Engineer: The target is the PRC barrel domain of ribosome maturation factor RimM from Aliarcobacter butzleri: KNEFFWFDLISCEVFENNLKLGTVKEIHRYPLNDYLEIITDSELVKKALPKNFLIPHIFDKFILNIDIENKRIDVINSFDI

The starting binder is this nanobody, numbered sequentially along its chain: QVQLVESGGGLVQAGDSLRLSCAASGRTSSLYTVAWFRQAPGKEREFVAAINWRSGSTYYADSVRGRFTISKDNAKNTVNLRMNSLKSEDTAIYYCAAREIYVPDAYDLEELYDYWGQGTQVTVSS

Computed backbone of the complex, before any changes:
Amino acid sequence: KNEFFWFDLISCEVFENNLKLGTVKEIHRYPLNDYLEIITDSELVKKALPKNFLIPHIFDKFILNIDIENKRIDVINSFDI
Amino acid sequence: QVQLVESGGGLVQAGDSLRLSCAASGRTSSLYTVAWFRQAPGKEREFVAAINWRSGSTYYADSVRGRFTISKDNAKNTVNLRMNSLKSEDTAIYYCAAREIYVPDAYDLEELYDYWGQGTQVTVSS
């Protein structure tokens, strides 16, 4: 249902409220959770946000939708600026 | 590589206050979050408090909110945990931990912390 091959997530563009946050570089697989490593969009880095960050691969808490066909992931609760 | 050394533990009475310090050395400019965890005998290690090294935002476990205060001293590269109104339930080994990458709202996930101190014992007697 929400199962994907993790390599399908690489290069997906990540959005929150239609704002592009960045692009998935890698998946980090830890004992308890998987995490998407995001390379932060250059415009956000210019605003002093981190050059990269992790999003926990947890649906409804952080991941709202994954669209492999369109290479798009929608997230929430990303930055605590 | 970062090294963390905790200090300030000891034996106190219920209702007392105690201040723990975590001295960070090495490549501390790369840190993003510093946190305190604790482990009571026979229990899993649990999250206590965290501070975002860059923004200064603080986060607390429900069991300590209002009683404990986490803060940082950038000049000394230390993070302090002031513990007020101590209870016997606060008895534990307290560990300082740090990580180099930002992860939203995952302050309590110890698997994400790269560096750990050796711990300092806090014992609260009634």

Analyst: All structures and effects on binding here are computed predictions, and none has been tested experimentally.

Engineer: What happens when the binder's Ile101 goes to Trp, in CDR3?

Analyst: The mutant ranks higher and becomes the working design. Ile101 rests against the target's Phe53 and Leu54, whereas Trp keeps Leu54, leaves Phe53 and reaches Glu37 and Asn52. Its broad ring probably covers more of this strand surface, though neighboring contacts shift too.

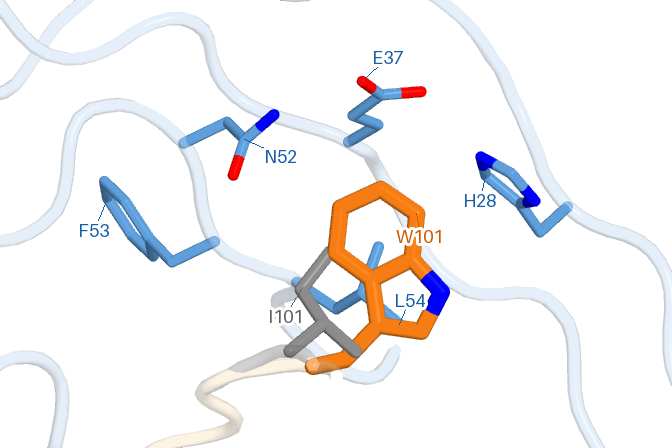
Ile101 to Trp beside target Glu37, Asn52, Phe53 and Leu54, with the old side chain gray, the new one orange and target residues blue. Here and below, any dashes link polar atoms that lie close in one sampled model; the text counts only contacts that most of the models share.

Engineer: What about Ser57 to Leu in CDR2, with Leu112 to Tyr in CDR3?

Analyst: That pair ranks far lower, with no reliable placement on the target. Ser57 has no consistent partner, while Leu112 lies against the target's Tyr30 and Tyr35. A bulkier ring might crowd those tyrosines, but either mutation could be responsible.

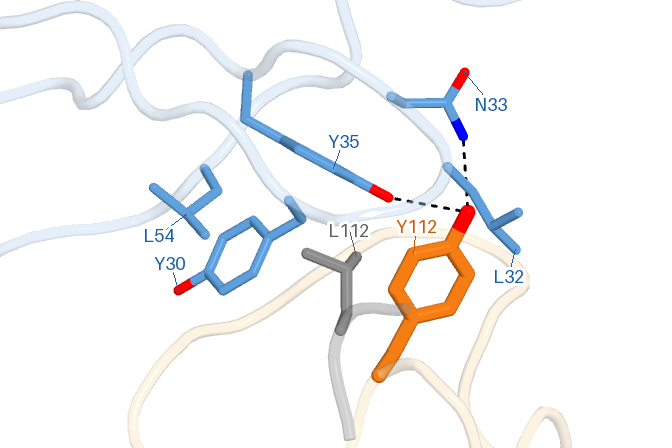
Leu112 to Tyr near target Tyr30, Tyr35 and Leu54.

Engineer: And Trp101 to His together with Glu111 to Thr?

Analyst: This also ranks far lower, and its binding mode is uncertain. In the working design, Glu111 in CDR3 hydrogen bonds to the target's Asn33 and Tyr35 and to the backbone of Leu32 and Asn33. Thr may be too short to do that, and His offers less surface than Trp.

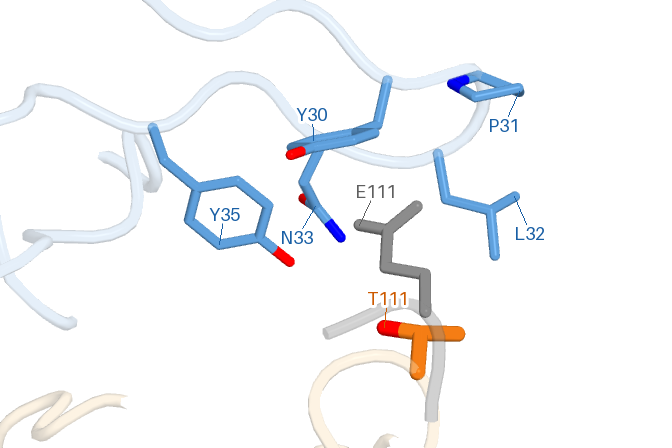
Glu111 to Thr near target Tyr30, Leu32, Asn33 and Tyr35.

Engineer: Suppose Glu111 goes to Met, alongside Asp105 to Ser in CDR3.

Analyst: The mutant ranks far lower and has no dependable docked structure. Met has the reach of Glu but lacks its carboxylate, so those hydrogen bonds are presumably lost. Shortening Asp105, which touches the target's Asn77, may also contribute.

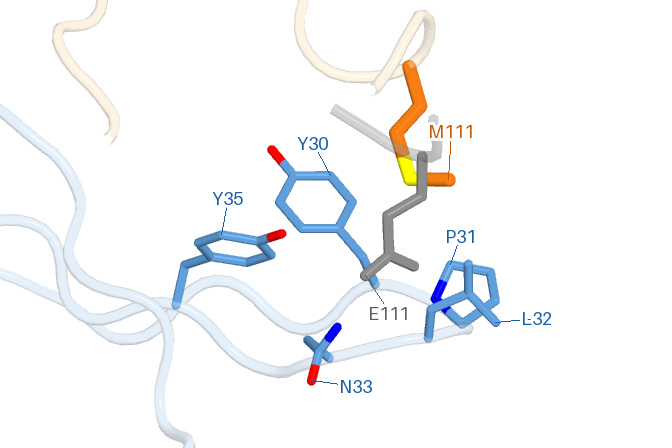
Glu111 to Met near target Tyr30, Leu32, Asn33 and Tyr35.

Engineer: How do Trp101 to Lys and Val103 to Lys fare?

Analyst: They rank far lower, leaving the nanobody's position unresolved. Trp101 and Val103, both in CDR3, share the target's Leu54, and Val103 also meets Pro56. Flexible, charged side chains are plausibly a poor match for that nonpolar patch.

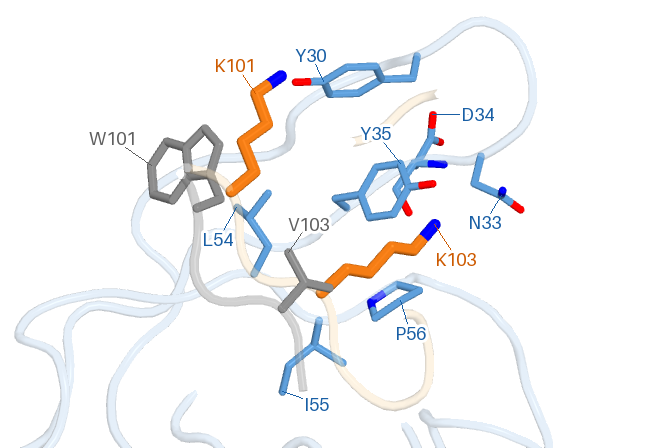
Trp101 to Lys and Val103 to Lys, laid onto the earlier design's pose, near target Tyr35, Leu54 and Pro56.

Engineer: What comes of Leu109 to Tyr in CDR3, with Glu111 to Leu?

Analyst: The combination ranks lower. Leu109 touches the target's Tyr35, and Tyr there adds Tyr30, Leu32 and a hydrogen bond to the Leu32 backbone. Leu111, however, lies against the target's Tyr30 and Pro31 without any of the glutamate's hydrogen bonds. That loss may outweigh what the new ring adds.

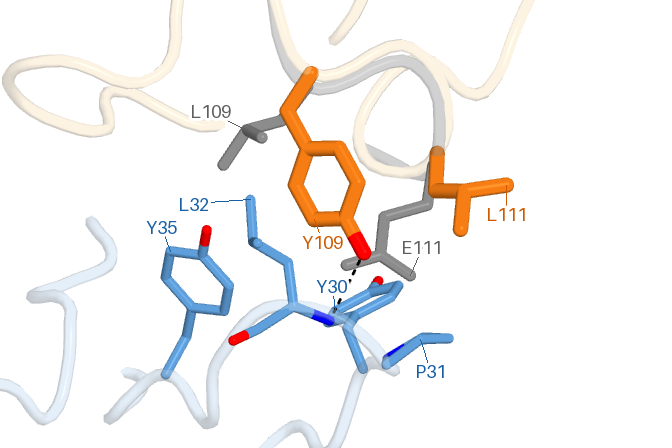
Glu111 to Leu and Leu109 to Tyr, with the old binder laid onto the new pose, near target Tyr30, Pro31, Leu32 and Tyr35.

Engineer: And Glu111 to Arg with Leu112 to Val?

Analyst: This mutant ranks far lower, and no convincing complex emerges. Arg donates hydrogen bonds where Glu accepts them, while Val shortens the side chain facing the target's Tyr30 and Tyr35. Either could unsettle this end of the interface.

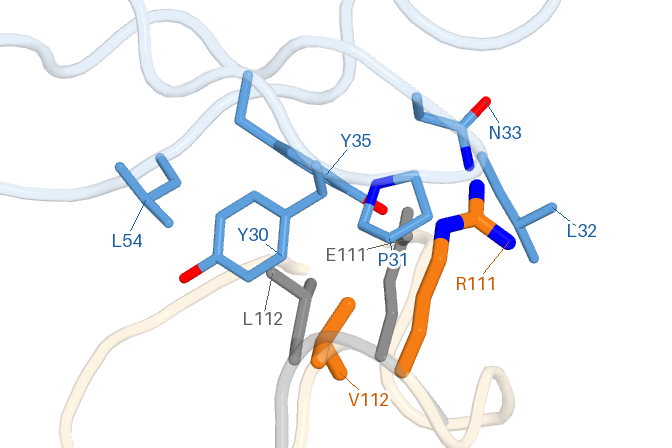
Glu111 to Arg and Leu112 to Val, laid onto the earlier design's pose, near target Tyr30, Asn33 and Tyr35.

Engineer: What about Tyr32 to Trp in CDR1, with Tyr102 to Leu in CDR3?

Analyst: The pair ranks higher, and both mutations join the working design. Trp32 meets the target's Pro50, as Tyr did. Leu102 keeps the target's Pro50, Phe53 and Phe79 and the backbone hydrogen bond with Leu54, but gives up a bond to the Asp80 backbone. The binder's Trp101 now touches target Phe53 too. A better nonpolar fit is plausible, though neither mutation can be credited alone.

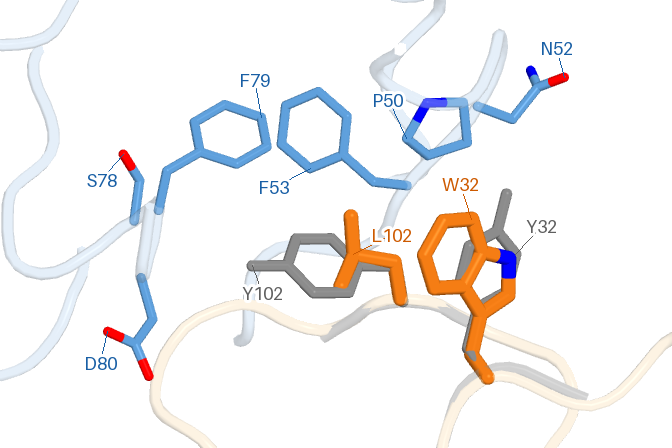
Tyr102 to Leu and Tyr32 to Trp near target Pro50, Phe53, Phe79 and Asp80.

Engineer: How does Pro104 to Gly, in CDR3, do?

Analyst: It ranks far lower. The proline ring sits against the target's Phe53, Ser78 and Phe79, whereas Gly only grazes that area. Removing the ring probably costs both nonpolar contact and loop stiffness.

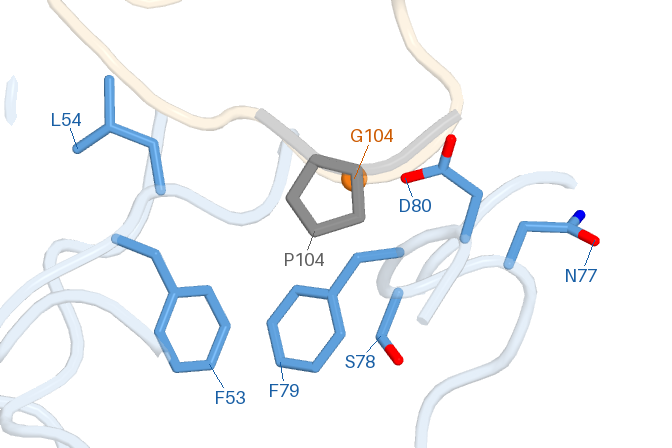
Pro104 to Gly near target Phe53, Leu54, Ser78 and Phe79.

Engineer: Suppose Trp32 goes back to Tyr, and Asp105 goes to Leu.

Analyst: That mutant ranks lower. The binder's residue 32 still meets target Pro50, and residue 105 still meets target Asn77, so the contacts do not explain the drop.

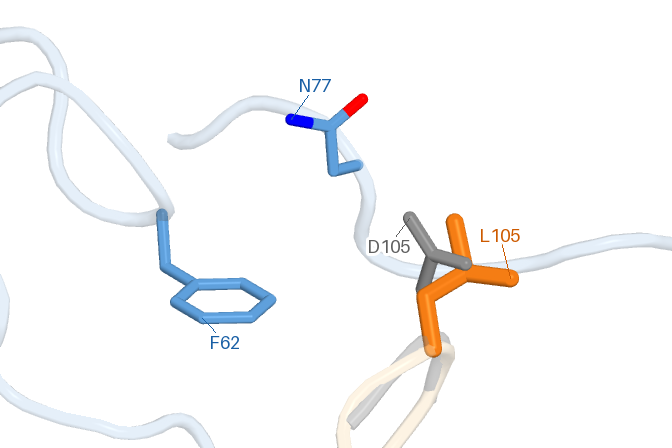
Asp105 to Leu near target Phe62 and Asn77.

Engineer: What does Val103 to Ala do?

Analyst: Alone, it ranks far lower. Val spans the target's Leu54 and Pro56, but Ala reaches only Leu54, and the binder's Pro104 loses target Phe53. Valine's branches seem to fill space that a methyl group cannot.

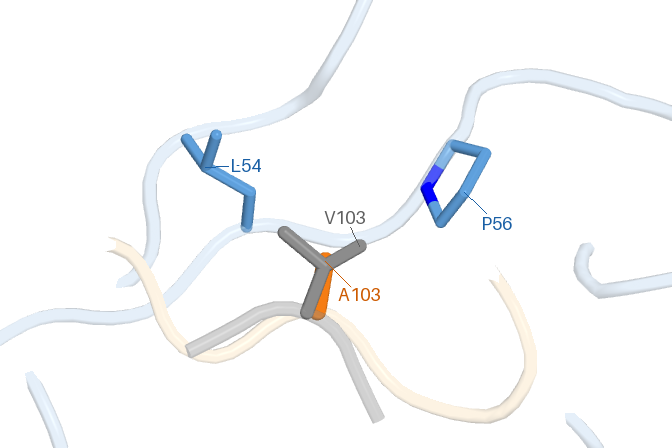
Val103 to Ala near target Leu54 and Pro56.

Engineer: And Leu109 to His?

Analyst: The mutant ranks higher and is the new working design. Leu lies against the target's Tyr35 and Pro56, while His hydrogen bonds to Tyr35 and touches Asn33. A small polar ring may suit these polar neighbors. The loop's other contacts also move: the binder's Pro104 trades target Phe53 for Ile55, Pro56 and Phe62, Asp105 leaves target Asn77, and Glu111 loses its bond to the target's Leu32 backbone.

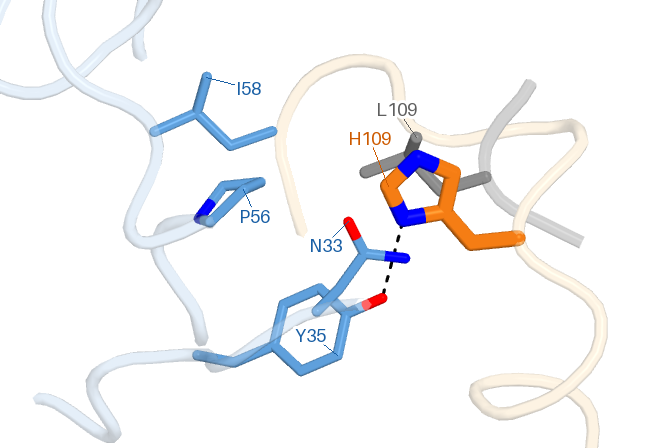
Leu109 to His near target Asn33, Tyr35 and Pro56.

Engineer: What about Ser57 to Arg with Asp105 to Leu?

Analyst: Together they rank lower. Arg57 gains a salt bridge and a backbone hydrogen bond with the target's Asp80, where Ser had no lasting contact. But Asp105 in the working design forms a salt bridge with target Lys61 and touches Phe62, and Leu exchanges both for Asn77. The binder's Pro104 also loses target Ile55 and Pro56. Those losses may exceed the gain.

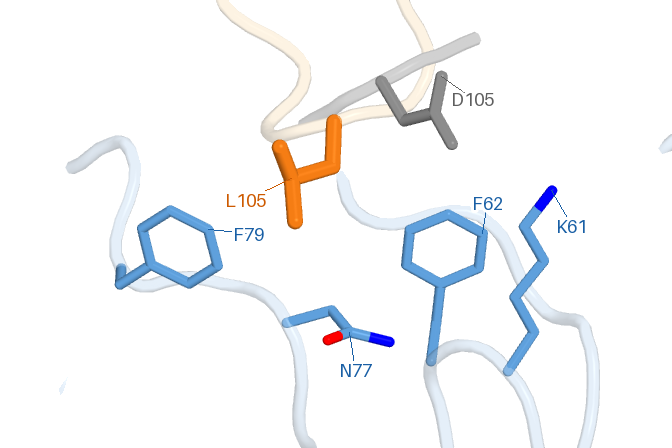
Asp105 to Leu near target Lys61, Phe62 and Asn77.

Engineer: How does Leu112 to Ile fare?

Analyst: It ranks far lower, without a trustworthy bound arrangement. Leu112 rests against the target's Tyr35. Ile is the same size and similarly nonpolar but branches closer to the backbone, so exact shape appears to matter, whether for that contact or for the loop's fold.

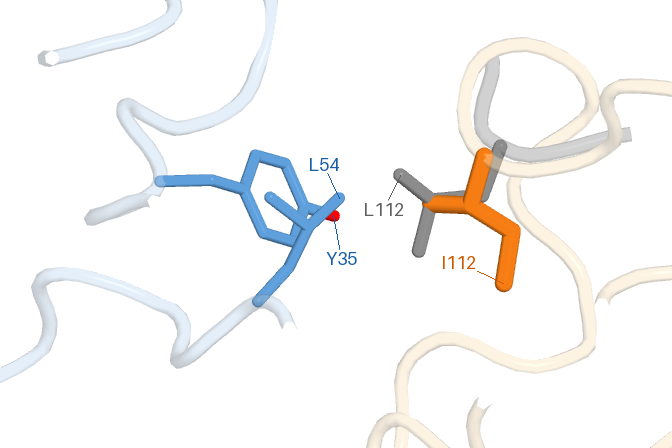
Leu112 to Ile near target Tyr35 and Leu54.

Engineer: And Ala106 to Asp, in CDR3?

Analyst: This one ranks far lower. Ala only brushes the target's Pro56, and Asp makes just glancing contact with Pro56 and Tyr35. Meanwhile the binder's Asp105 loses its salt bridge to target Lys61, and Glu111's hydrogen bonds rearrange. An extra charge without a partner, next to Asp105, may disturb the loop.

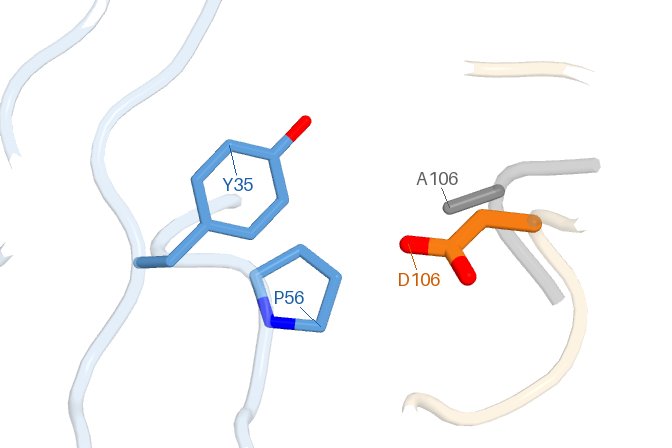
Ala106 to Asp near target Tyr35 and Pro56.

Engineer: What does Pro104 to Gly do now that His109 is present?

Analyst: It ranks lower. Pro here nestles among the target's Ile55, Pro56, Phe62, Ser78 and Phe79. Gly instead makes backbone hydrogen bonds with target Leu54 and Ser78, while the binder's Asp105 shifts from target Lys61 to Asn77. The new bonds apparently do not make up for the ring.

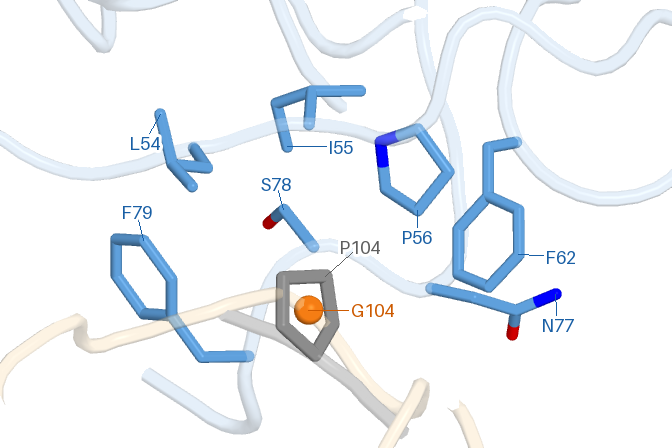
Pro104 to Gly near target Leu54, Ile55, Pro56, Phe62, Ser78 and Phe79.

Engineer: Which design is best overall?

Analyst: The working design carrying Tyr32 to Trp, Ile101 to Trp, Tyr102 to Leu and Leu109 to His. It ranks far higher than the start, and its interface is predicted with confidence.

Its sequence is: QVQLVESGGGLVQAGDSLRLSCAASGRTSSLWTVAWFRQAPGKEREFVAAINWRSGSTYYADSVRGRFTISKDNAKNTVNLRMNSLKSEDTAIYYCAAREWLVPDAYDHEELYDYWGQGTQVTVSS

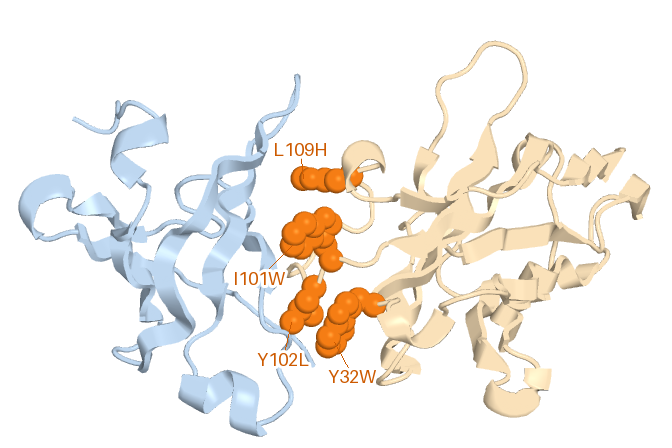
The whole final complex, with the target pale blue, the binder pale orange and side chains that differ from the start as orange spheres.

Engineer: What does this target want from a binder?

Analyst: The predictions favor a CDR3 that covers the target's strand around Phe53 and Leu54 with well-fitted nonpolar side chains. That means a large aromatic at binder position 101, Val at 103 and Pro at 104, with Leu102 pairing its backbone with target Leu54. Trp32 in CDR1 adds contact with target Pro50, though its benefit is seen only together with Leu102.

Around that core, they favor specific polar partners: the binder's Asp105 for target Lys61, His109 for target Tyr35, and Glu111 for target Asn33 and Tyr35, with the binder's Leu112 resting on that same tyrosine. Every mutant replacing Asp105 or Glu111 ranks lower, although each carries another mutation as well.

The predictions argue against shrinking the binder's Val103 or Pro104, reshaping Leu112, putting Asp at 106, or placing lysines together at 101 and 103 over the target's nonpolar patch.